Substitutions in a minibinder against a putative 5'(3')-deoxyribonucleotidase

Target, putative 5'(3')-deoxyribonucleotidase: MKKSIAVDMDGVLADVETHFLNWYNEKNAAHLQRRDIKGKTEAEAFPKPGIVREYASTKGFFSSVPLMPNAVEGLKILNEHFDVFIVSAAMEFPQSLVEKRDWLEMHFPFIHWQQIVFCGSKRVISTDFMIDDHPKNLNPFKGTGLLFEAFHNVDIPHNNRVKSWQEILQYFKLSSS

Starting binder: MISASDYYRIMTLLQQIYRRSDKKDKEILRQLALAIDEIFQEGIEVDEDAVKALISMLEELLERQ

All structures and outcomes here are computed predictions, and none has been checked by experiment.

Candidate 1. The substitutions p.Gln15Trp/p.Tyr18Val put a large aromatic ring and a small branched side chain into the binder's first helix. The starting design, the current lead at this stage, had no reliable placement on the target, so neither old residue had assignable contacts. Predicted binding was weaker. The candidate could not be placed with confidence either, which left the decline without a structural explanation.

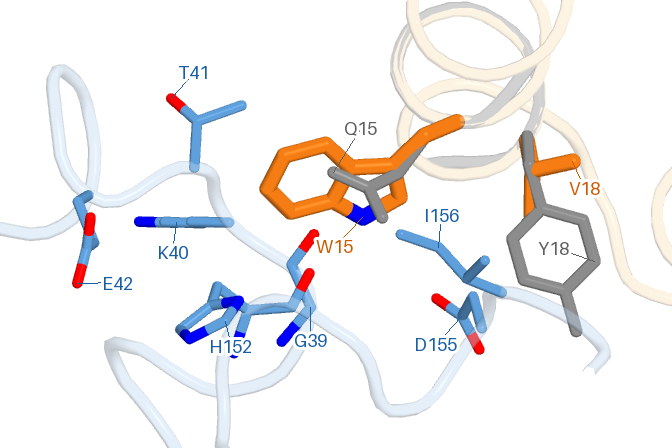
Close-up of p.Gln15Trp/p.Tyr18Val near target Lys40, Glu42 and His152, with the old binder laid onto the new pose, old side chains gray, new ones orange and target residues blue. Only one of the repeated predictions is pictured each time, with dashes for its possible hydrogen bonds; the discussion ignores those that don't recur across predictions.

Candidate 2. In the binder's second helix, p.Arg30Ser/p.Ala33Met removed a positive charge and lengthened a small nonpolar side chain. Neither Arg30 nor Ala33 had a known partner. This candidate underperformed the current lead in silico. Its position on the target remained uncertain, and the two effects could not be separated.

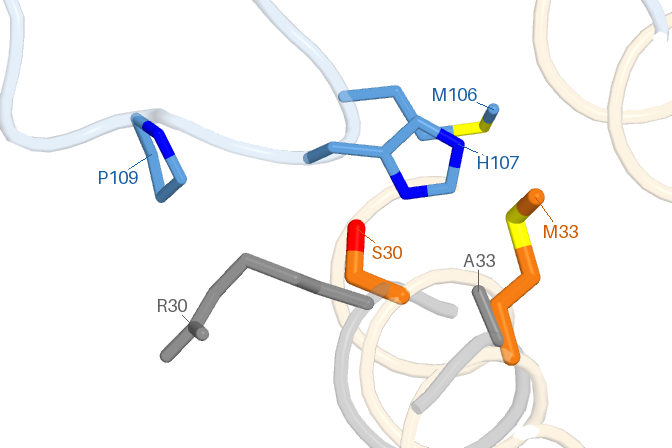
Close-up of p.Arg30Ser/p.Ala33Met with target Met106, His107 and Pro109.

Candidate 3. One substitution fell in each of the first two helices, p.Tyr8His/p.Gln41Phe, at residues with no dependable contacts. The pair ranked worse. A smaller, more polar ring at position 8 and a hydrophobic one at 41 produced no convincing pose from which to infer a cause.

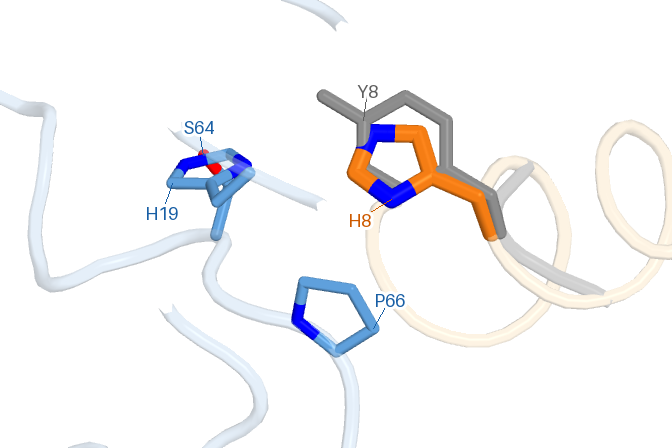
Close-up of p.Tyr8His with target His19, Ser64 and Pro66, the old binder laid onto the new pose.

Candidate 4. Two nonpolar residues of the first helix, both without established partners, were replaced in p.Met11Ser/p.Leu14Pro. Predicted affinity was lower, and the binding mode stayed unresolved. Proline lacks the backbone amide hydrogen that a helix needs, and serine is a weak helix former, so damage to the helix was a plausible cause.

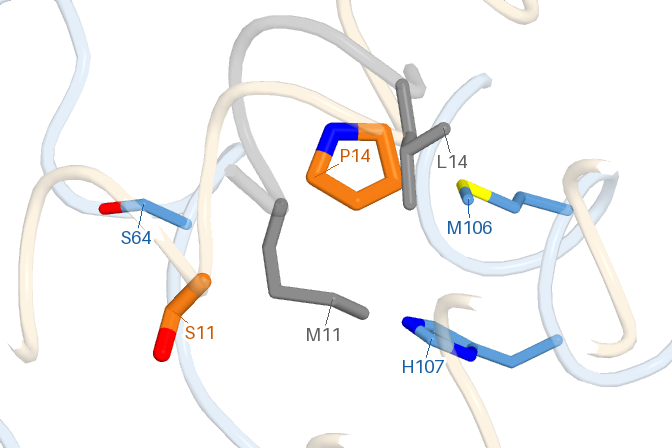
Close-up of p.Met11Ser/p.Leu14Pro with target Ser64, Met106 and His107.

Candidate 5. With p.Arg30Ile/p.Asp37Glu, the second helix traded a positive side chain for a hydrophobic one and lengthened an acid. The old residues had no trustworthy contacts. Predicted binding was essentially unchanged. No definite pose emerged, and the starting design remained the current lead.

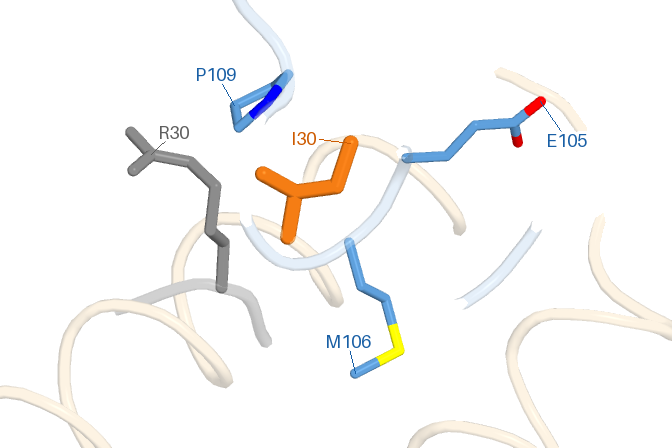
Close-up of p.Arg30Ile with target Glu105, Met106 and Pro109.

Candidate 6. The single substitution p.Leu14Lys introduced a charge into the first helix, where the leucine's contacts were still unknown. The result was inferior by the score. There was again no reliable complex to inspect, but after the proline result, this suggested that position 14 preferred a nonpolar residue compatible with a helix.

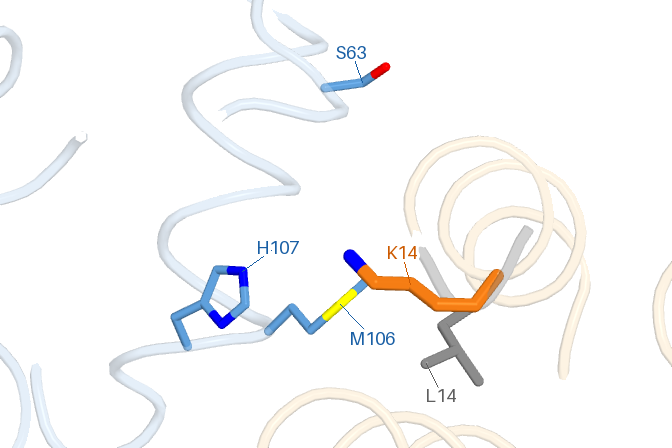
Close-up of p.Leu14Lys with target Ser63, Met106 and His107.

Candidate 7. The pair p.Gln15Leu/p.Arg30Glu made a site in the first helix hydrophobic and reversed a charge in the second. Neither old residue had a defined place on the target. Predicted affinity was far higher, and this candidate became the current lead. A confident pose appeared, with binder Leu15 nestled against target Ser63, Asp102, Trp103 and Met106, all helical residues. Binder Glu30 lay against target Met106 and the loop residue Pro109. Leucine probably suited the nonpolar surfaces of the tryptophan and methionine better than an amide did, although the gain could not be assigned to either substitution alone.

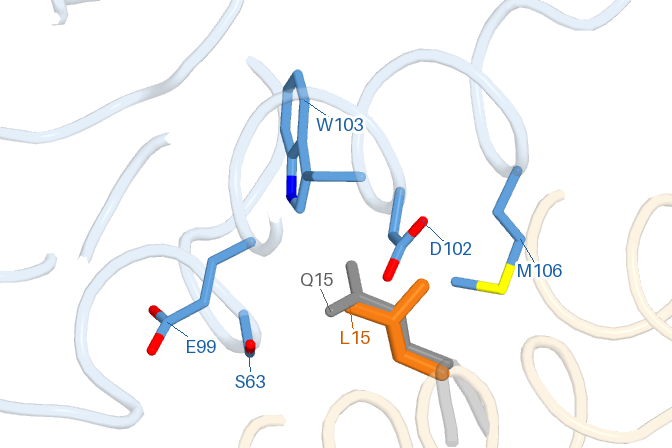
Close-up of p.Gln15Leu with target Ser63, Asp102, Trp103 and Met106.

Candidate 8. Both substitutions in p.Leu15His/p.Tyr18Arg lay in the first helix. In the current lead, Leu15 occupied the site around target Trp103, and Tyr18 rested on target Glu105 and Met106. The candidate ranked far worse and could no longer be placed reliably. Both replacements were more polar, and they probably covered Met106 and its surroundings poorly. Any attraction between arginine and the nearby target acids was apparently insufficient to compensate.

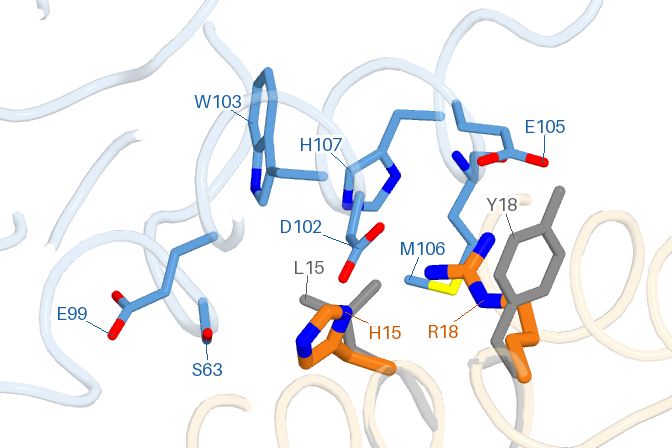
Close-up of p.Leu15His/p.Tyr18Arg with target Asp102, Trp103, Glu105 and Met106, the variant laid onto the earlier design's pose.

Candidate 9. In the second helix, p.Glu30Pro/p.Ala33Phe altered two residues that touched target Met106, with Glu30 also reaching Pro109. Predicted binding was much weaker, and the well-defined pose disappeared. Proline may have distorted the helix, while phenylalanine may have been too bulky for a place where alanine already reached the target. Either could have accounted for the loss.

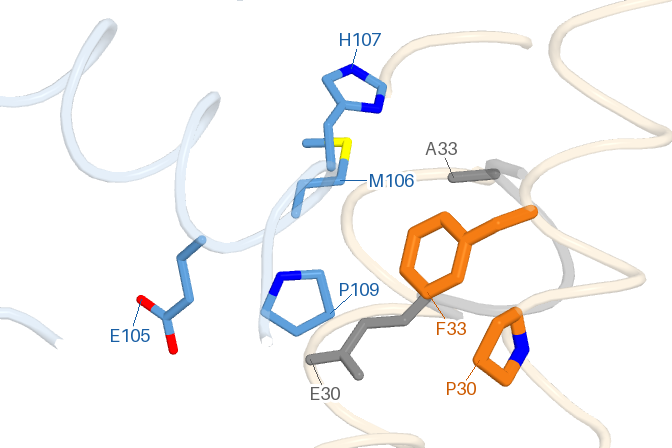
Close-up of p.Glu30Pro/p.Ala33Phe with target Met106, His107 and Pro109.

Candidate 10. The only substitution was p.Tyr8Arg, in the first helix, where the tyrosine had touched just target Ser64. It outperformed the current lead in silico by a wide margin and was carried forward. Arg8 kept the Ser64 contact, extended along target His19 and Trp23, and formed a salt bridge with Glu26 on the same target helix. Elsewhere, binder Asp37 gained a hydrogen bond to the backbone of target Leu67, and binder Gln41 met target Pro69, while binder Glu30 lost touch with Met106. Arginine's reach and charge were the likely advantages, since it could lie along aromatic rings and still pair with an acid.

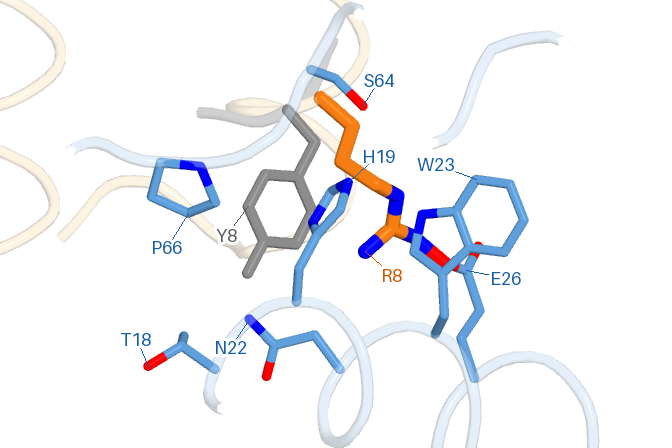
Close-up of p.Tyr8Arg with target His19, Trp23, Glu26 and Ser64.

Candidate 11. The substitutions p.Leu15His/p.Glu30Arg put a polar ring in the first helix and restored the original arginine in the second. Leu15 had been seated among target Ser63, Asp102, Trp103 and Met106, and Glu30 had touched Pro109. Predicted affinity was far lower. His15 only grazed Asp102, Trp103 and Met106, whereas Arg30 kept the Pro109 contact and added a hydrogen bond to the Met106 backbone. Binder Leu34 and Gln41 also lost their packing against target Val72 and Pro69, respectively. The loosened fit at position 15 seemed the likelier cause, though the charge reversal could have contributed.

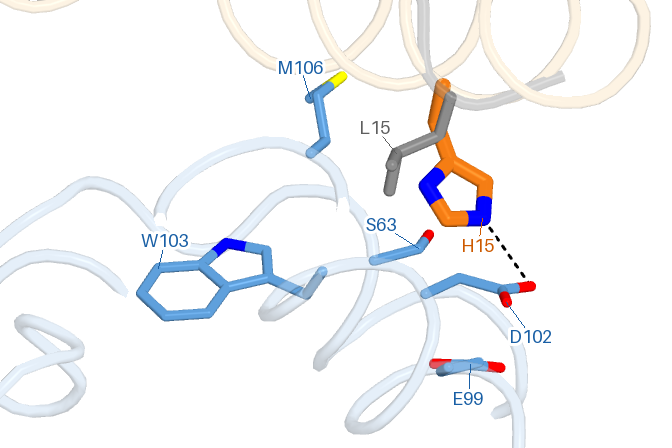
Close-up of p.Leu15His with target Ser63, Asp102, Trp103 and Met106.

Candidate 12. Two hydrophobic residues were exchanged for others in p.Leu14Met/p.Phe40Trp. Leu14, in the first helix, had contacted target Met106, and Phe40, in the second, had leaned on the target loop at Pro66. The candidate was superior by the score and became the current lead. Met14 and Trp40 kept the same partners, and binder Asp37 lost its hydrogen bond to the Leu67 backbone, so the contacts did not readily explain the gain. A flexible methionine or a broader ring over the proline may have fitted more closely, but neither was tested alone.

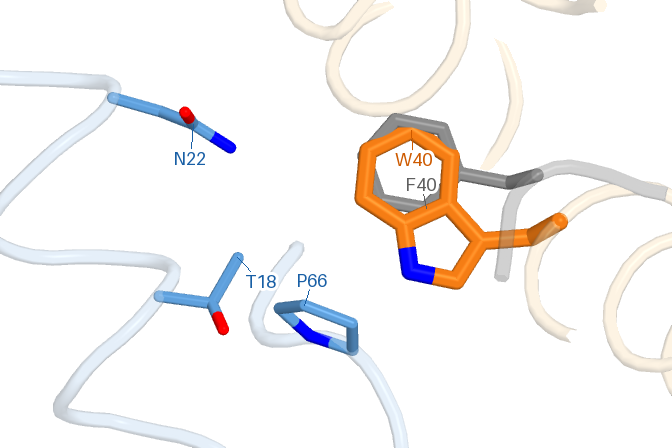
Close-up of p.Phe40Trp with target Thr18, Asn22 and Pro66.

Candidate 13. Opposite charges entered the first and second helices with p.Tyr18Arg/p.Gln41Asp. In the current lead, Tyr18 lay on target Glu105 and Met106 and hydrogen-bonded to the Glu105 backbone. Gln41 hydrogen-bonded to the backbone of target Leu67 and touched Pro69. This candidate underperformed severely in silico, and its pose became uncertain. Arginine gave up the tyrosine's flat packing surface, while aspartate was shorter than glutamine and lacked its hydrogen-bond donor. Arg18 had now appeared in two large declines, though always alongside another substitution.

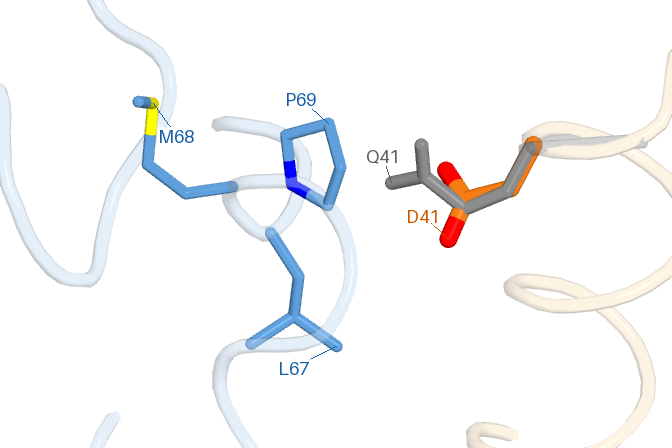
Close-up of p.Gln41Asp with target Leu67, Met68 and Pro69, the variant laid onto the earlier design's pose.

Candidate 14. Two glutamines were placed in the second helix by p.Leu34Gln/p.Asp37Gln. Leu34 had only brushed target Val72, and Asp37 had rested against Leu67. The candidate ranked worse. Gln34 remained in marginal contact with Val72, and Gln37 kept the Leu67 contact while adding a hydrogen bond to its backbone. However, binder Arg19 no longer packed against target Asp102, nor binder Gln41 against Pro69. These losses suggested a small shift of the binder that cost more than the new bond supplied.

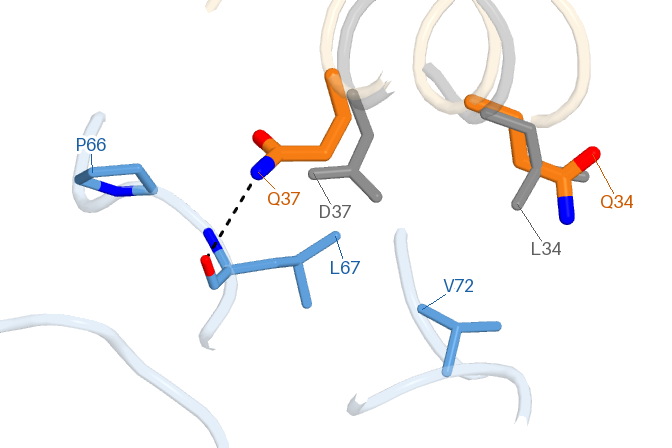
Close-up of p.Leu34Gln/p.Asp37Gln with target Pro66, Leu67 and Val72.

Candidate 15. Both side chains grew longer in p.Ala33Gln/p.Asp37Glu, again in the second helix. Ala33 had sat against target Met106, and Asp37 against Leu67. Predicted binding was far weaker, with no dependable pose. Crowding at position 33 was a reasonable guess, because methionine and phenylalanine there had also accompanied declines. Glu37 had been part of a neutral pair in candidate 5, but that comparison lacked a defined interface and could not clear it.

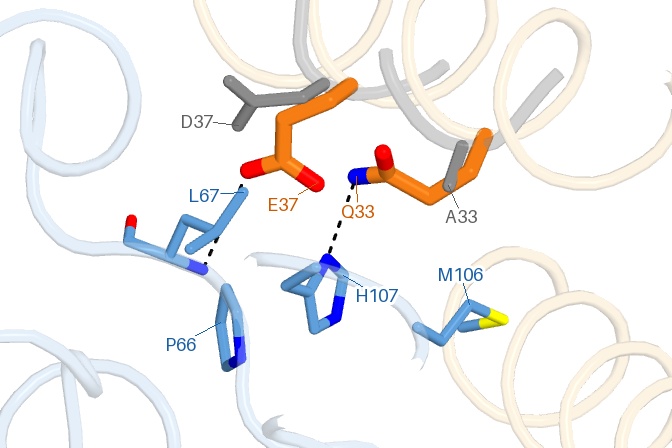
Close-up of p.Ala33Gln/p.Asp37Glu with target Pro66, Leu67, Met106 and His107.

Candidate 16. In the first helix, p.Leu15Gln/p.Tyr18Trp restored the original glutamine and enlarged the nearby ring. Leu15 had contacted target Ser63, Asp102, Trp103 and Met106, while Tyr18 had packed on Glu105 and Met106 and bonded to the Glu105 backbone. The result was greatly inferior by the score. Gln15 kept the other partners but missed Trp103, and Trp18 reached Asp102 but lost the hydrogen bond. Binder Lys26 also lost its salt bridge to target Glu105, and the packing of binder Arg19 on Asp102 and Gln41 on Pro69 disappeared. Poorer hydrophobic coverage and the missing tyrosine hydroxyl may both have mattered.

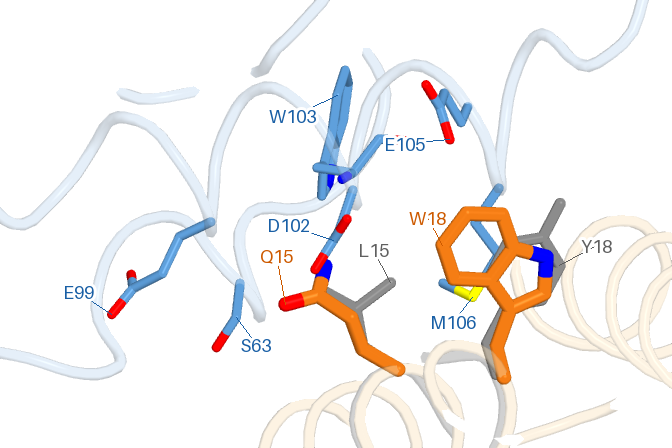
Close-up of p.Leu15Gln/p.Tyr18Trp with target Ser63, Asp102, Trp103, Glu105 and Met106.

The best design overall was candidate 12, which carried p.Tyr8Arg/p.Leu14Met/p.Gln15Leu/p.Arg30Glu/p.Phe40Trp. It ranked far better than the start and had a confidently predicted interface.

Final binder: MISASDYRRIMTLMLQIYRRSDKKDKEILEQLALAIDEIWQEGIEVDEDAVKALISMLEELLERQ

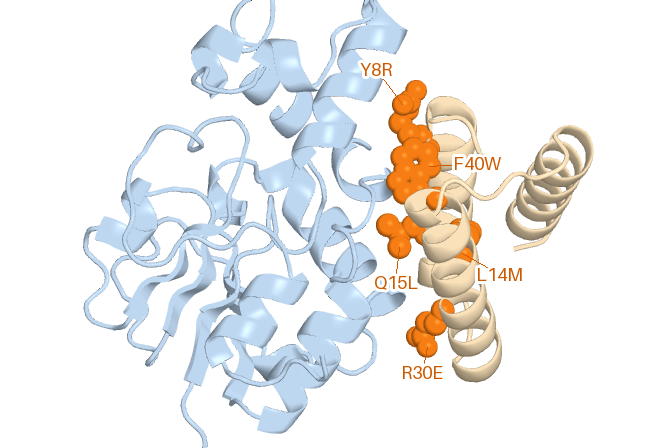
The whole final complex, with the target pale blue, the binder pale orange and the side chains that differ from the start shown as orange spheres.

The predictions favored a binder that surrounded target Met106 with close packing, supplied here by Met14, Leu15, Tyr18, Glu30 and Ala33. The preferred side chains were leucine at 15 to reach target Trp103, a nonpolar residue at 14, a small one at 33, and tyrosine at 18 for its ring and its bond to the Glu105 backbone. Around this center, long positive side chains matched target acids: Arg8 with Glu26, Arg19 with Asp102 and Lys26 with Glu105. Of these, only Arg8 was supported by an isolated substitution. Along the target loop, the favored design placed aromatic Tyr7 and Trp40 on Pro66, Asp37 against Leu67, and the amide of Gln41 at the Leu67 backbone beside Pro69.

The predictions disfavored lysine at 14, histidine, glutamine or tryptophan at 15, replacement of Tyr18, larger residues at 33, aspartate or phenylalanine at 41, and proline within either helix. Most of these were tested only in pairs, so their individual costs remained uncertain. An added hydrogen bond did not improve the ranking when packing elsewhere was lost.